# Side-chain swaps in a minibinder against a DUF4864 domain-containing protein

An exposed strand edge poses a chemical problem: its backbone offers hydrogen bonds but little specificity, so a partner must also fit the surrounding nonpolar and charged side chains. Here that partner is a 73-residue minibinder, and the target is a DUF4864 domain-containing protein from a Rhodospirillales bacterium. All structures and effects on binding described here are computed, not measured.

Target sequence: MKGLVPLITLIVSLFGPRVADATTLQPTELDRDDRFTIEYVVRAQLMAFREDDAERAFAYVTPHIRHRFHTAEAFVRMVRDRYPPVYRPGSVEFAEIRLTNDGALQTVFIVGPNDIAVMAHFLLQRQASGDWRIAGCSLQESDARAA

Starting binder sequence: SILDAFLEALSSPSPSATPLALIIYRNGRVDIDYVDEDGDVRTVTVNEEDFEDEEDYEDEAREKLEEIVEESR

Here is the predicted structure of the unmutated complex.
Amino acid sequence: MKGLVPLITLIVSLFGPRVADATTLQPTELDRDDRFTIEYVVRAQLMAFREDDAERAFAYVTPHIRHRFHTAEAFVRMVRDRYPPVYRPGSVEFAEIRLTNDGALQTVFIVGPNDIAVMAHFLLQRQASGDWRIAGCSLQESDARAA
Amino acid sequence: SILDAFLEALSSPSPSATPLALIIYRNGRVDIDYVDEDGDVRTVTVNEEDFEDEEDYEDEAREKLEEIVEESR
């Protein structure tokens, strides 16, 4: 047993040079466990907003977003002010996941406050650890009746 | 497309700015939200009605996204 610090070497390999581009780490295929995890992450964040669990909601975003906001409360305040259907999701219907060069794009239909309906696309990126984290989203407004 | 340009910007992190969200309103307004290095959320808006051509509208949105990444460098 002469590898004095093999664990340290392995750790350095896992945390070596900064990941240069999230696209270079993204898979070219998604298996069933990936799809389950992607949907779980989005569902868990939406529930965390609804339950006012700021720390849990903030835990699901990429490190880059975490570093910009510093606190979970600042992050949630921004979501409340800018994205009401995400902050207080009423009905939520999960749809397809589409793999892109930039990550996995989870489509979700959300009806939020005042019956404002959106088609949301959450971009998730696989991290070096194997975890999936939310990098951002798009919201397209629609009629409440479109659902 | 505007969505594709936004996804590319999300994947090309800048030291000073991080794109957050793209909001497409029913009236053709598009908001591009990003957070700057001070933690302030900023919005750039592009309105479809200002353009005769969909390609020009998409080109403007792409240009704004590029400015966000480049300016914050």

In the starting model, binder residues L20, L22 and I24 in strand 1 pair with the backbone of target C137, L139 and E141. The binder's first helix rests against target L105 and L123, while strands 2 and 3 face target R68, F69, M78, R82 and Y83. Every swap is in the binder, and each design is built on and compared with the running best, initially the starting sequence.

## Design 1: S14N+L22E+V41E

With S14N+L22E+V41E, predicted affinity worsens sharply. No reliable complex emerges, so only the old contacts are known. Loop residue S14 bonds through its backbone to target R68, L22 lies in the paired strand, and V41 in strand 3 covers target F69 and M78. Placing carboxylates at these last two nonpolar positions is plausibly costly.

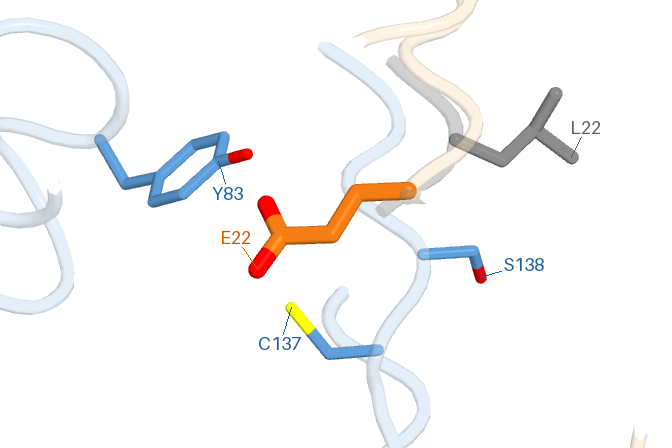
L22E, overlaid on the earlier pose near target Y83, C137 and S138, with the old side chain gray, the new one orange and target residues blue. Only one of the repeated predictions is pictured each time, with dashes for its possible hydrogen bonds; the text counts only contacts that most of the models share.

## Design 2: D33Y+T43H

On swapping in D33Y+T43H, modelled binding drops steeply. Again the binder cannot be placed with confidence. D33 in strand 2 normally forms a salt bridge with target R82 and a hydrogen bond with Y83, whereas T43 in strand 3 only grazes R82. Losing the carboxylate is the likelier cause, though the swaps are not separated.

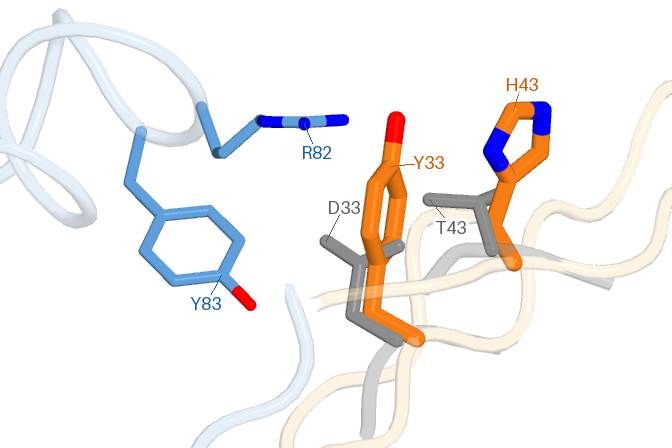
D33Y+T43H near target R82 and Y83.

## Design 3: L22I+Y25F+R26E+E37D

Introducing L22I+Y25F+R26E+E37D greatly lowers predicted affinity. I22 and F25 preserve their strand contacts, and loop residue D37 gains a salt bridge with target R68. Just past strand 1, however, E26 puts a negative charge beside target D143, the former salt-bridge partner of R26. That repulsion may outweigh the gain.

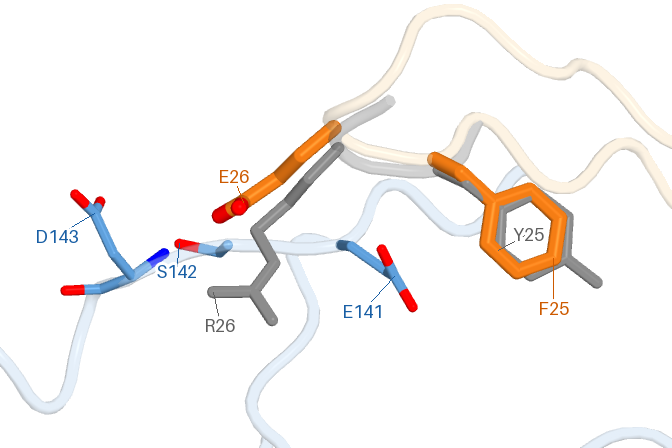
R26E and Y25F near target E141, S142 and D143, with the old binder overlaid on the new pose.

## Design 4: L7I+R26K

The L7I+R26K variant shows improved predicted binding. In the first helix, I7 keeps target L105 and exchanges L123 for T100. K26 retains the positive charge and the salt bridge to target D143. The branched isoleucine may fit its surface better, but neither swap is tested alone. This design becomes the running best.

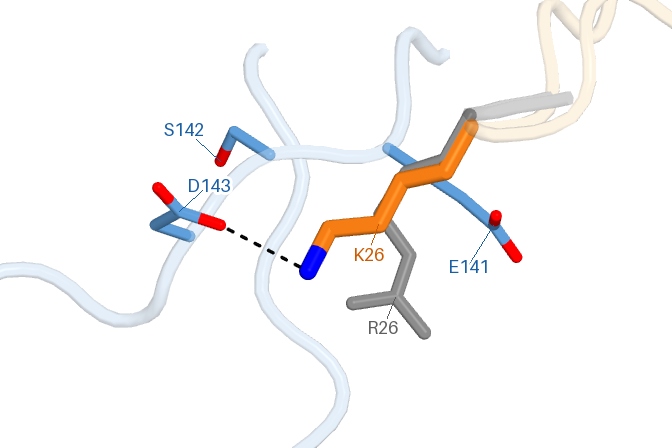
R26K near target E141, S142 and D143.

## Design 5: S11T+P13L+D31G

Modelled engagement of the target by S11T+P13L+D31G wanes markedly. Helix residue T11 lacks the serine's hydrogen bond to target D102, and G31 in strand 2 gives up a salt bridge to target R82. The binder also shifts, bringing loop residue L13 against target R18 and breaking the helix's contacts with target R98, H121 and C137. Lost charge pairing and a more flexible strand may both contribute.

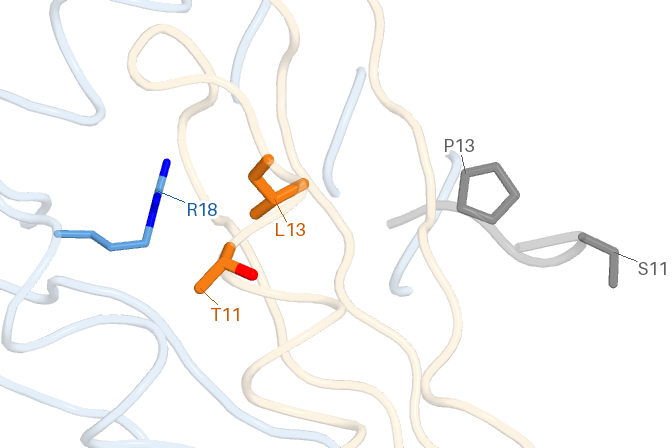
S11T and P13L with target R18, the old binder overlaid on the new pose.

## Design 6: S14E+A17V+L22F+D31E

S14E+A17V+L22F+D31E counts as a large loss in predicted binding. F22 maintains the strand pairing, E31 still pairs with target R82, and V17 remains peripheral. E14 leaves target R68, but the backbone of binder S16 takes over that bond. These contacts do not explain the decline.

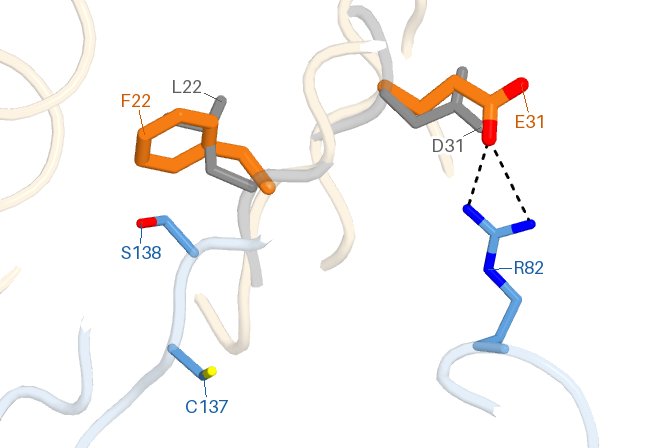
L22F and D31E near target R82, C137 and S138.

## Design 7: D4E+S11G+I24V

With D4E+S11G+I24V, predicted affinity improves. Helix residue E4 keeps the salt bridge to target R98, and the smaller V24 preserves both strand pairing and contact with target Q140. G11 forfeits the hydrogen bond to target D102, which therefore seems dispensable. Binder T18 regains close contact with target R68, but the source of the benefit is unclear. All three swaps pass into the running best.

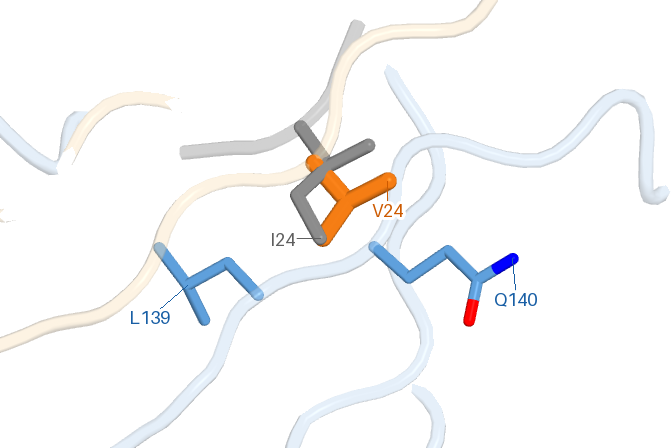
I24V near target L139 and Q140.

## Design 8: F6W+A17T+D31V+T43S

On swapping in F6W+A17T+D31V+T43S, modelled binding drops. The larger W6 extends this helix position's reach from target C137 and S138 to L123 and G136, S43 hydrogen-bonds to target R82, and T17 stays marginal. Yet V31 cannot form the salt bridge with R82, and binder L20 and V41 lose target I65 and M78, respectively. The additions apparently fail to offset these losses.

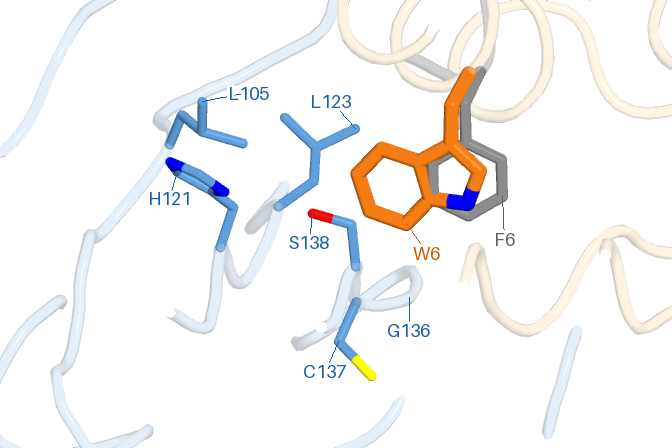
F6W among target L105, H121, L123, G136, C137 and S138.

## Design 9: P13R+A21G+L22M+D31E

Introducing P13R+A21G+L22M+D31E raises predicted affinity. R13 trades the proline's contact with target H64 for a salt bridge with target D21. In strand 1, the backbones of G21 and M22 now hydrogen-bond to target Y83, perhaps because removing the alanine methyl allows a closer approach. E31 keeps the salt bridge to target R82. The swaps share the credit and together form the new running best.

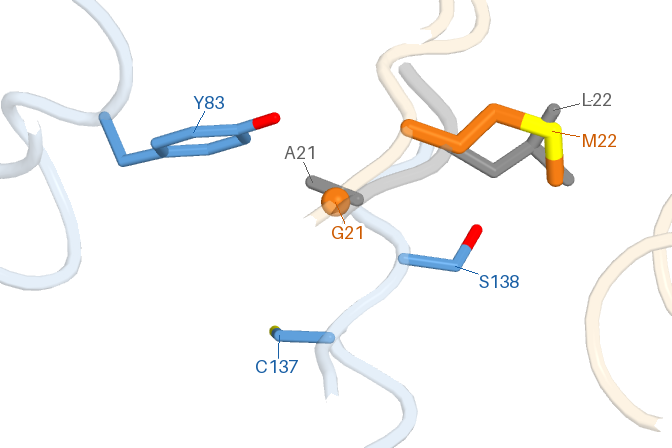
L22M and A21G near target Y83, C137 and S138.

## Design 10: S16G+V35I

The S16G+V35I variant shows essentially unchanged predicted binding. Loop position 16 binds target R68 through its backbone, which glycine does equally well. In strand 2, I35 stays against R68 but loses target F69. The running best is retained.

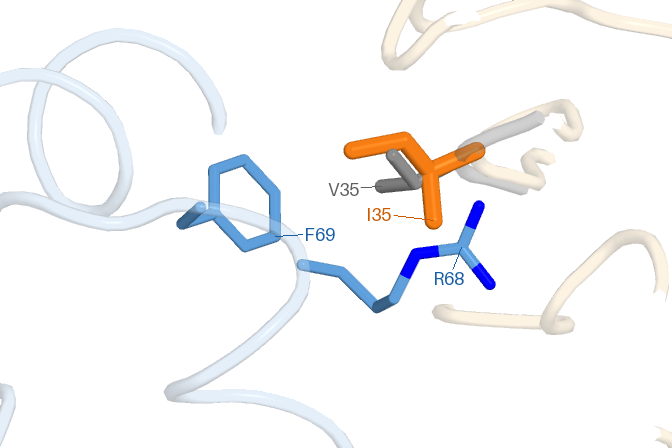
V35I near target R68 and F69.

## Design 11: L10F+P15S+V24M+V41S

Modelled engagement by L10F+P15S+V24M+V41S weakens greatly. Helix residue F10 and strand residue M24 keep their predecessors' partners. However, S15 loses the proline's hold on target H64 and R68, and S41 no longer covers target F69 and M78. A looser loop and an uncovered hydrophobic patch are plausible causes, although crowding by F10 cannot be excluded.

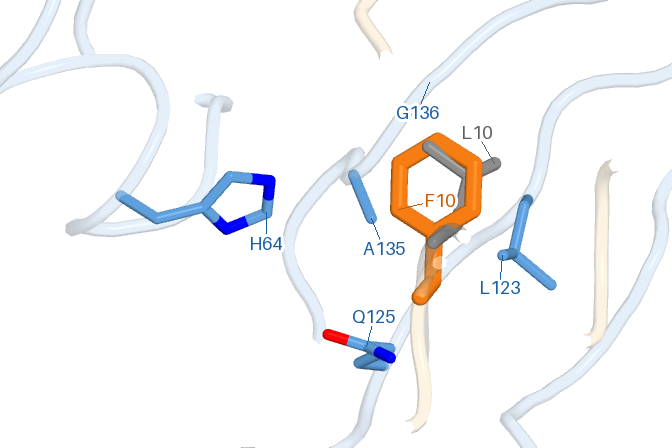
L10F among target H64, L123, Q125, A135 and G136.

## Design 12: E8R+D36T

E8R+D36T counts as a loss in predicted binding. R8 creates a salt bridge from the helix to target D102, but T36 in strand 2 loses a backbone hydrogen bond to target R68. Binder S16 also lets go of R68, and binder L10 of target Q125 and A135. The new charge pair seems insufficient compensation.

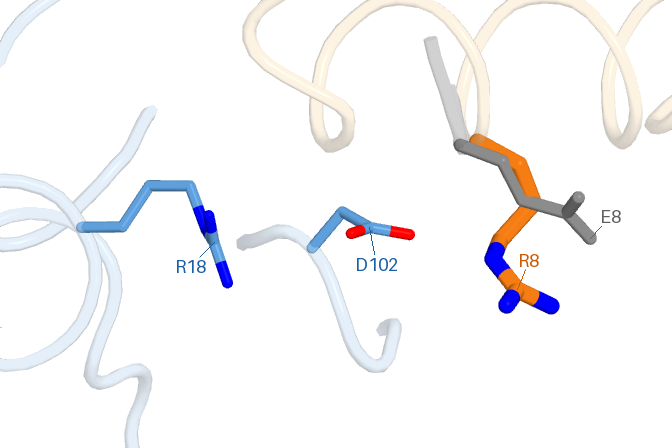
E8R near target R18 and D102.

## Design 13: V35I+E70A

With V35I+E70A, predicted affinity is roughly maintained. Here I35 touches both target R68 and F69, as valine does, while loop position 70 has no lasting target contact before or after. Together with design 10, this suggests that position 35 tolerates an extra methylene without profiting from it. Neither swap is kept.

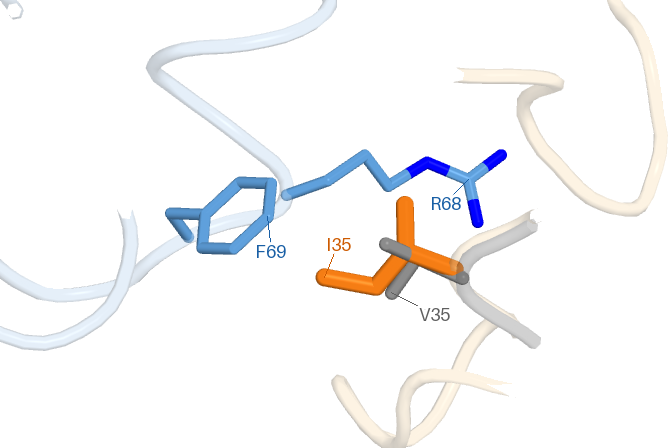
V35I beside target R68 and F69.

## Design 14: E4W+L10N

On swapping in E4W+L10N, modelled binding falls substantially. W4 abandons the salt bridge with target R98 and merely brushes T100. N10 hydrogen-bonds to target Q125 and the A135 backbone but loses G136, and binder F6 detaches from target C137 and S138. An amide is probably a poor substitute for leucine on this largely nonpolar patch, though either swap could loosen the helix.

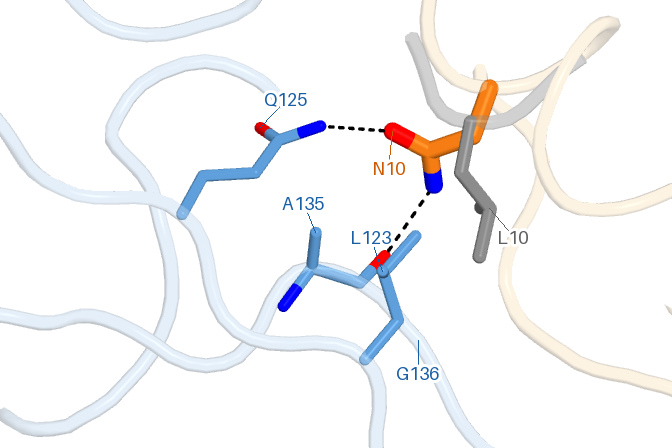
L10N near target L123, Q125, A135 and G136.

## Design 15: L10H+S16E+L20Y+V35Y

Introducing L10H+S16E+L20Y+V35Y severely lowers predicted affinity. H10 bonds to the backbone of target A135 but loses G136, and E16 drops the backbone bond to target R68. Y20 remains strand-paired but loses target I65, while Y35 leaves target F69 for H64. Bulkier, more polar rings appear to fit these aliphatic positions poorly.

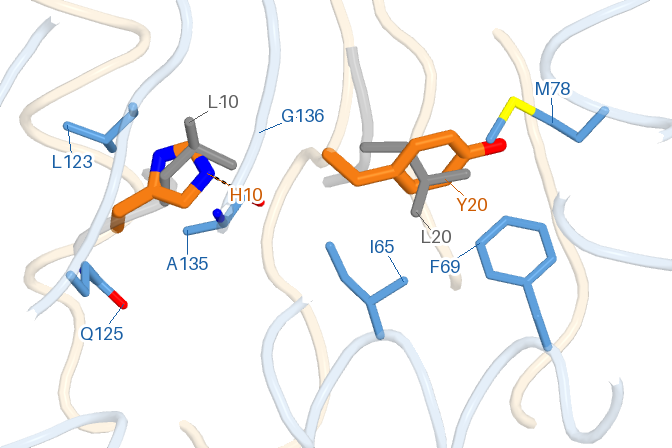
L20Y and L10H near target I65, F69, M78, L123, Q125, A135 and G136.

## Design 16: E4A+L10F+A17V+L20H

The E4A+L10F+A17V+L20H variant shows much reduced predicted binding. The binder shifts, with A4 unable to pair with target R98 and F10 leaving the L123 patch altogether. H20 loses target I65, as tyrosine does, and V17 remains peripheral. Weakening the helix and strand anchors together may account for the movement.

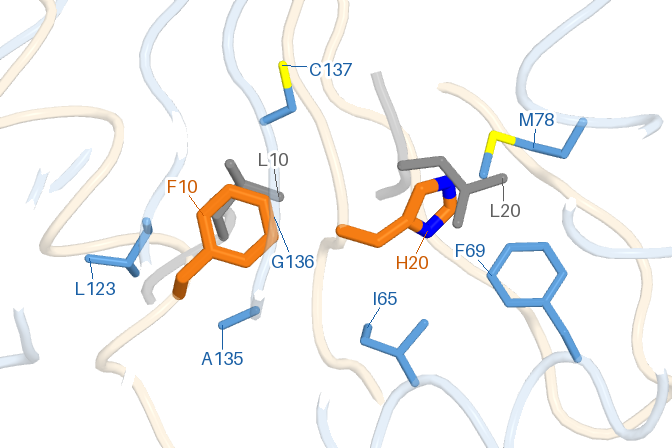
L20H and L10F with target I65, F69, M78, L123, A135, G136 and C137.

## Design 17: E8R+L10A+D36T

Modelled engagement by E8R+L10A+D36T declines steeply. This is design 12 plus L10A, so the deeper loss points to the leucine. A10 only skims target L123, Q125 and A135, R8 no longer pairs with target D102, and T36 again lacks the bond to target R68. The leucine side chain probably helps seat the whole helix.

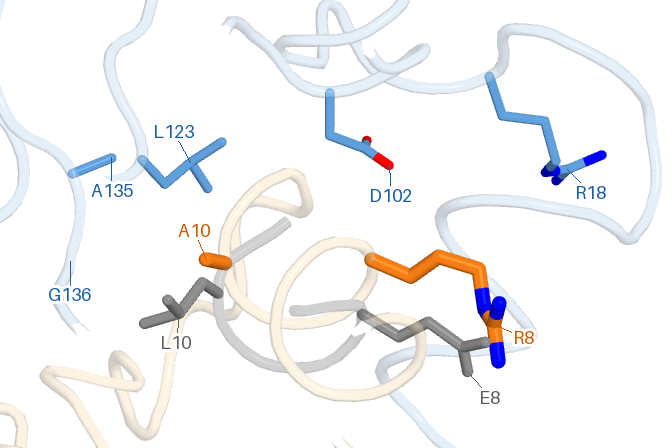
L10A and E8R with target R18, D102, L123, A135 and G136.

## Design 18: G21D+E37D+T43G

G21D+E37D+T43G counts as a major loss in predicted binding. The complex is too uncertain to assign new contacts. In the running best, E37 and T43 lie at the rim, whereas the G21 backbone bonds to target Y83. An aspartate may be hard to accommodate there, although glycine at position 43 could also destabilize strand 3.

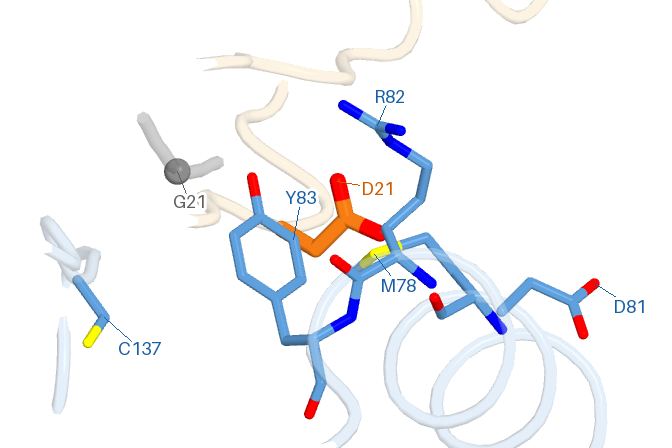
G21D, overlaid on the earlier pose near target M78, D81, R82, Y83 and C137.

## The overall best design

Design 9 is the overall best, carrying D4E+L7I+S11G+P13R+A21G+L22M+I24V+R26K+D31E. Its interface is modelled with confidence, and its predicted binding is far better than that of the starting design.

Final binder sequence: SILEAFIEALGSRSPSATPLGMIVYKNGRVEIDYVDEDGDVRTVTVNEEDFEDEEDYEDEAREKLEEIVEESR

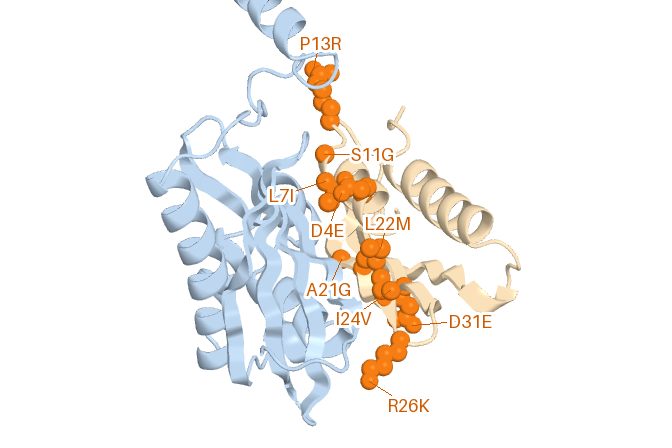
The whole final complex, with the target pale blue, the binder pale orange and side chains that differ from the start as orange spheres.

## What this target wants from a binder

The predictions favor a binder strand paired with target C137, L139 and E141, flanked by well-fitted hydrophobic side chains. Binder L10 against target L123, A135 and G136 has the clearest support, since every design replacing it fares much worse. Binder F6 and I7 extend this helical contact, L20 and V41 cover target F69 and M78, and position 35 accepts valine or isoleucine. Along the paired strand, the best design uses G21, M22 and V24, while P15 and the S16 backbone hold target R68.

Around this core, the models prefer complementary charges: acids at binder position 4 for target R98 and at 31 and 33 for target R82, and bases at binder position 26 for target D143 and at 13 for target D21.

Most of these preferences are inferred from combined swaps. With that caveat, the predictions argue against removing or reversing those charges, placing polar or bulky residues at binder positions 10, 20 and 21, making position 41 polar, and adding a new polar contact at the expense of established packing.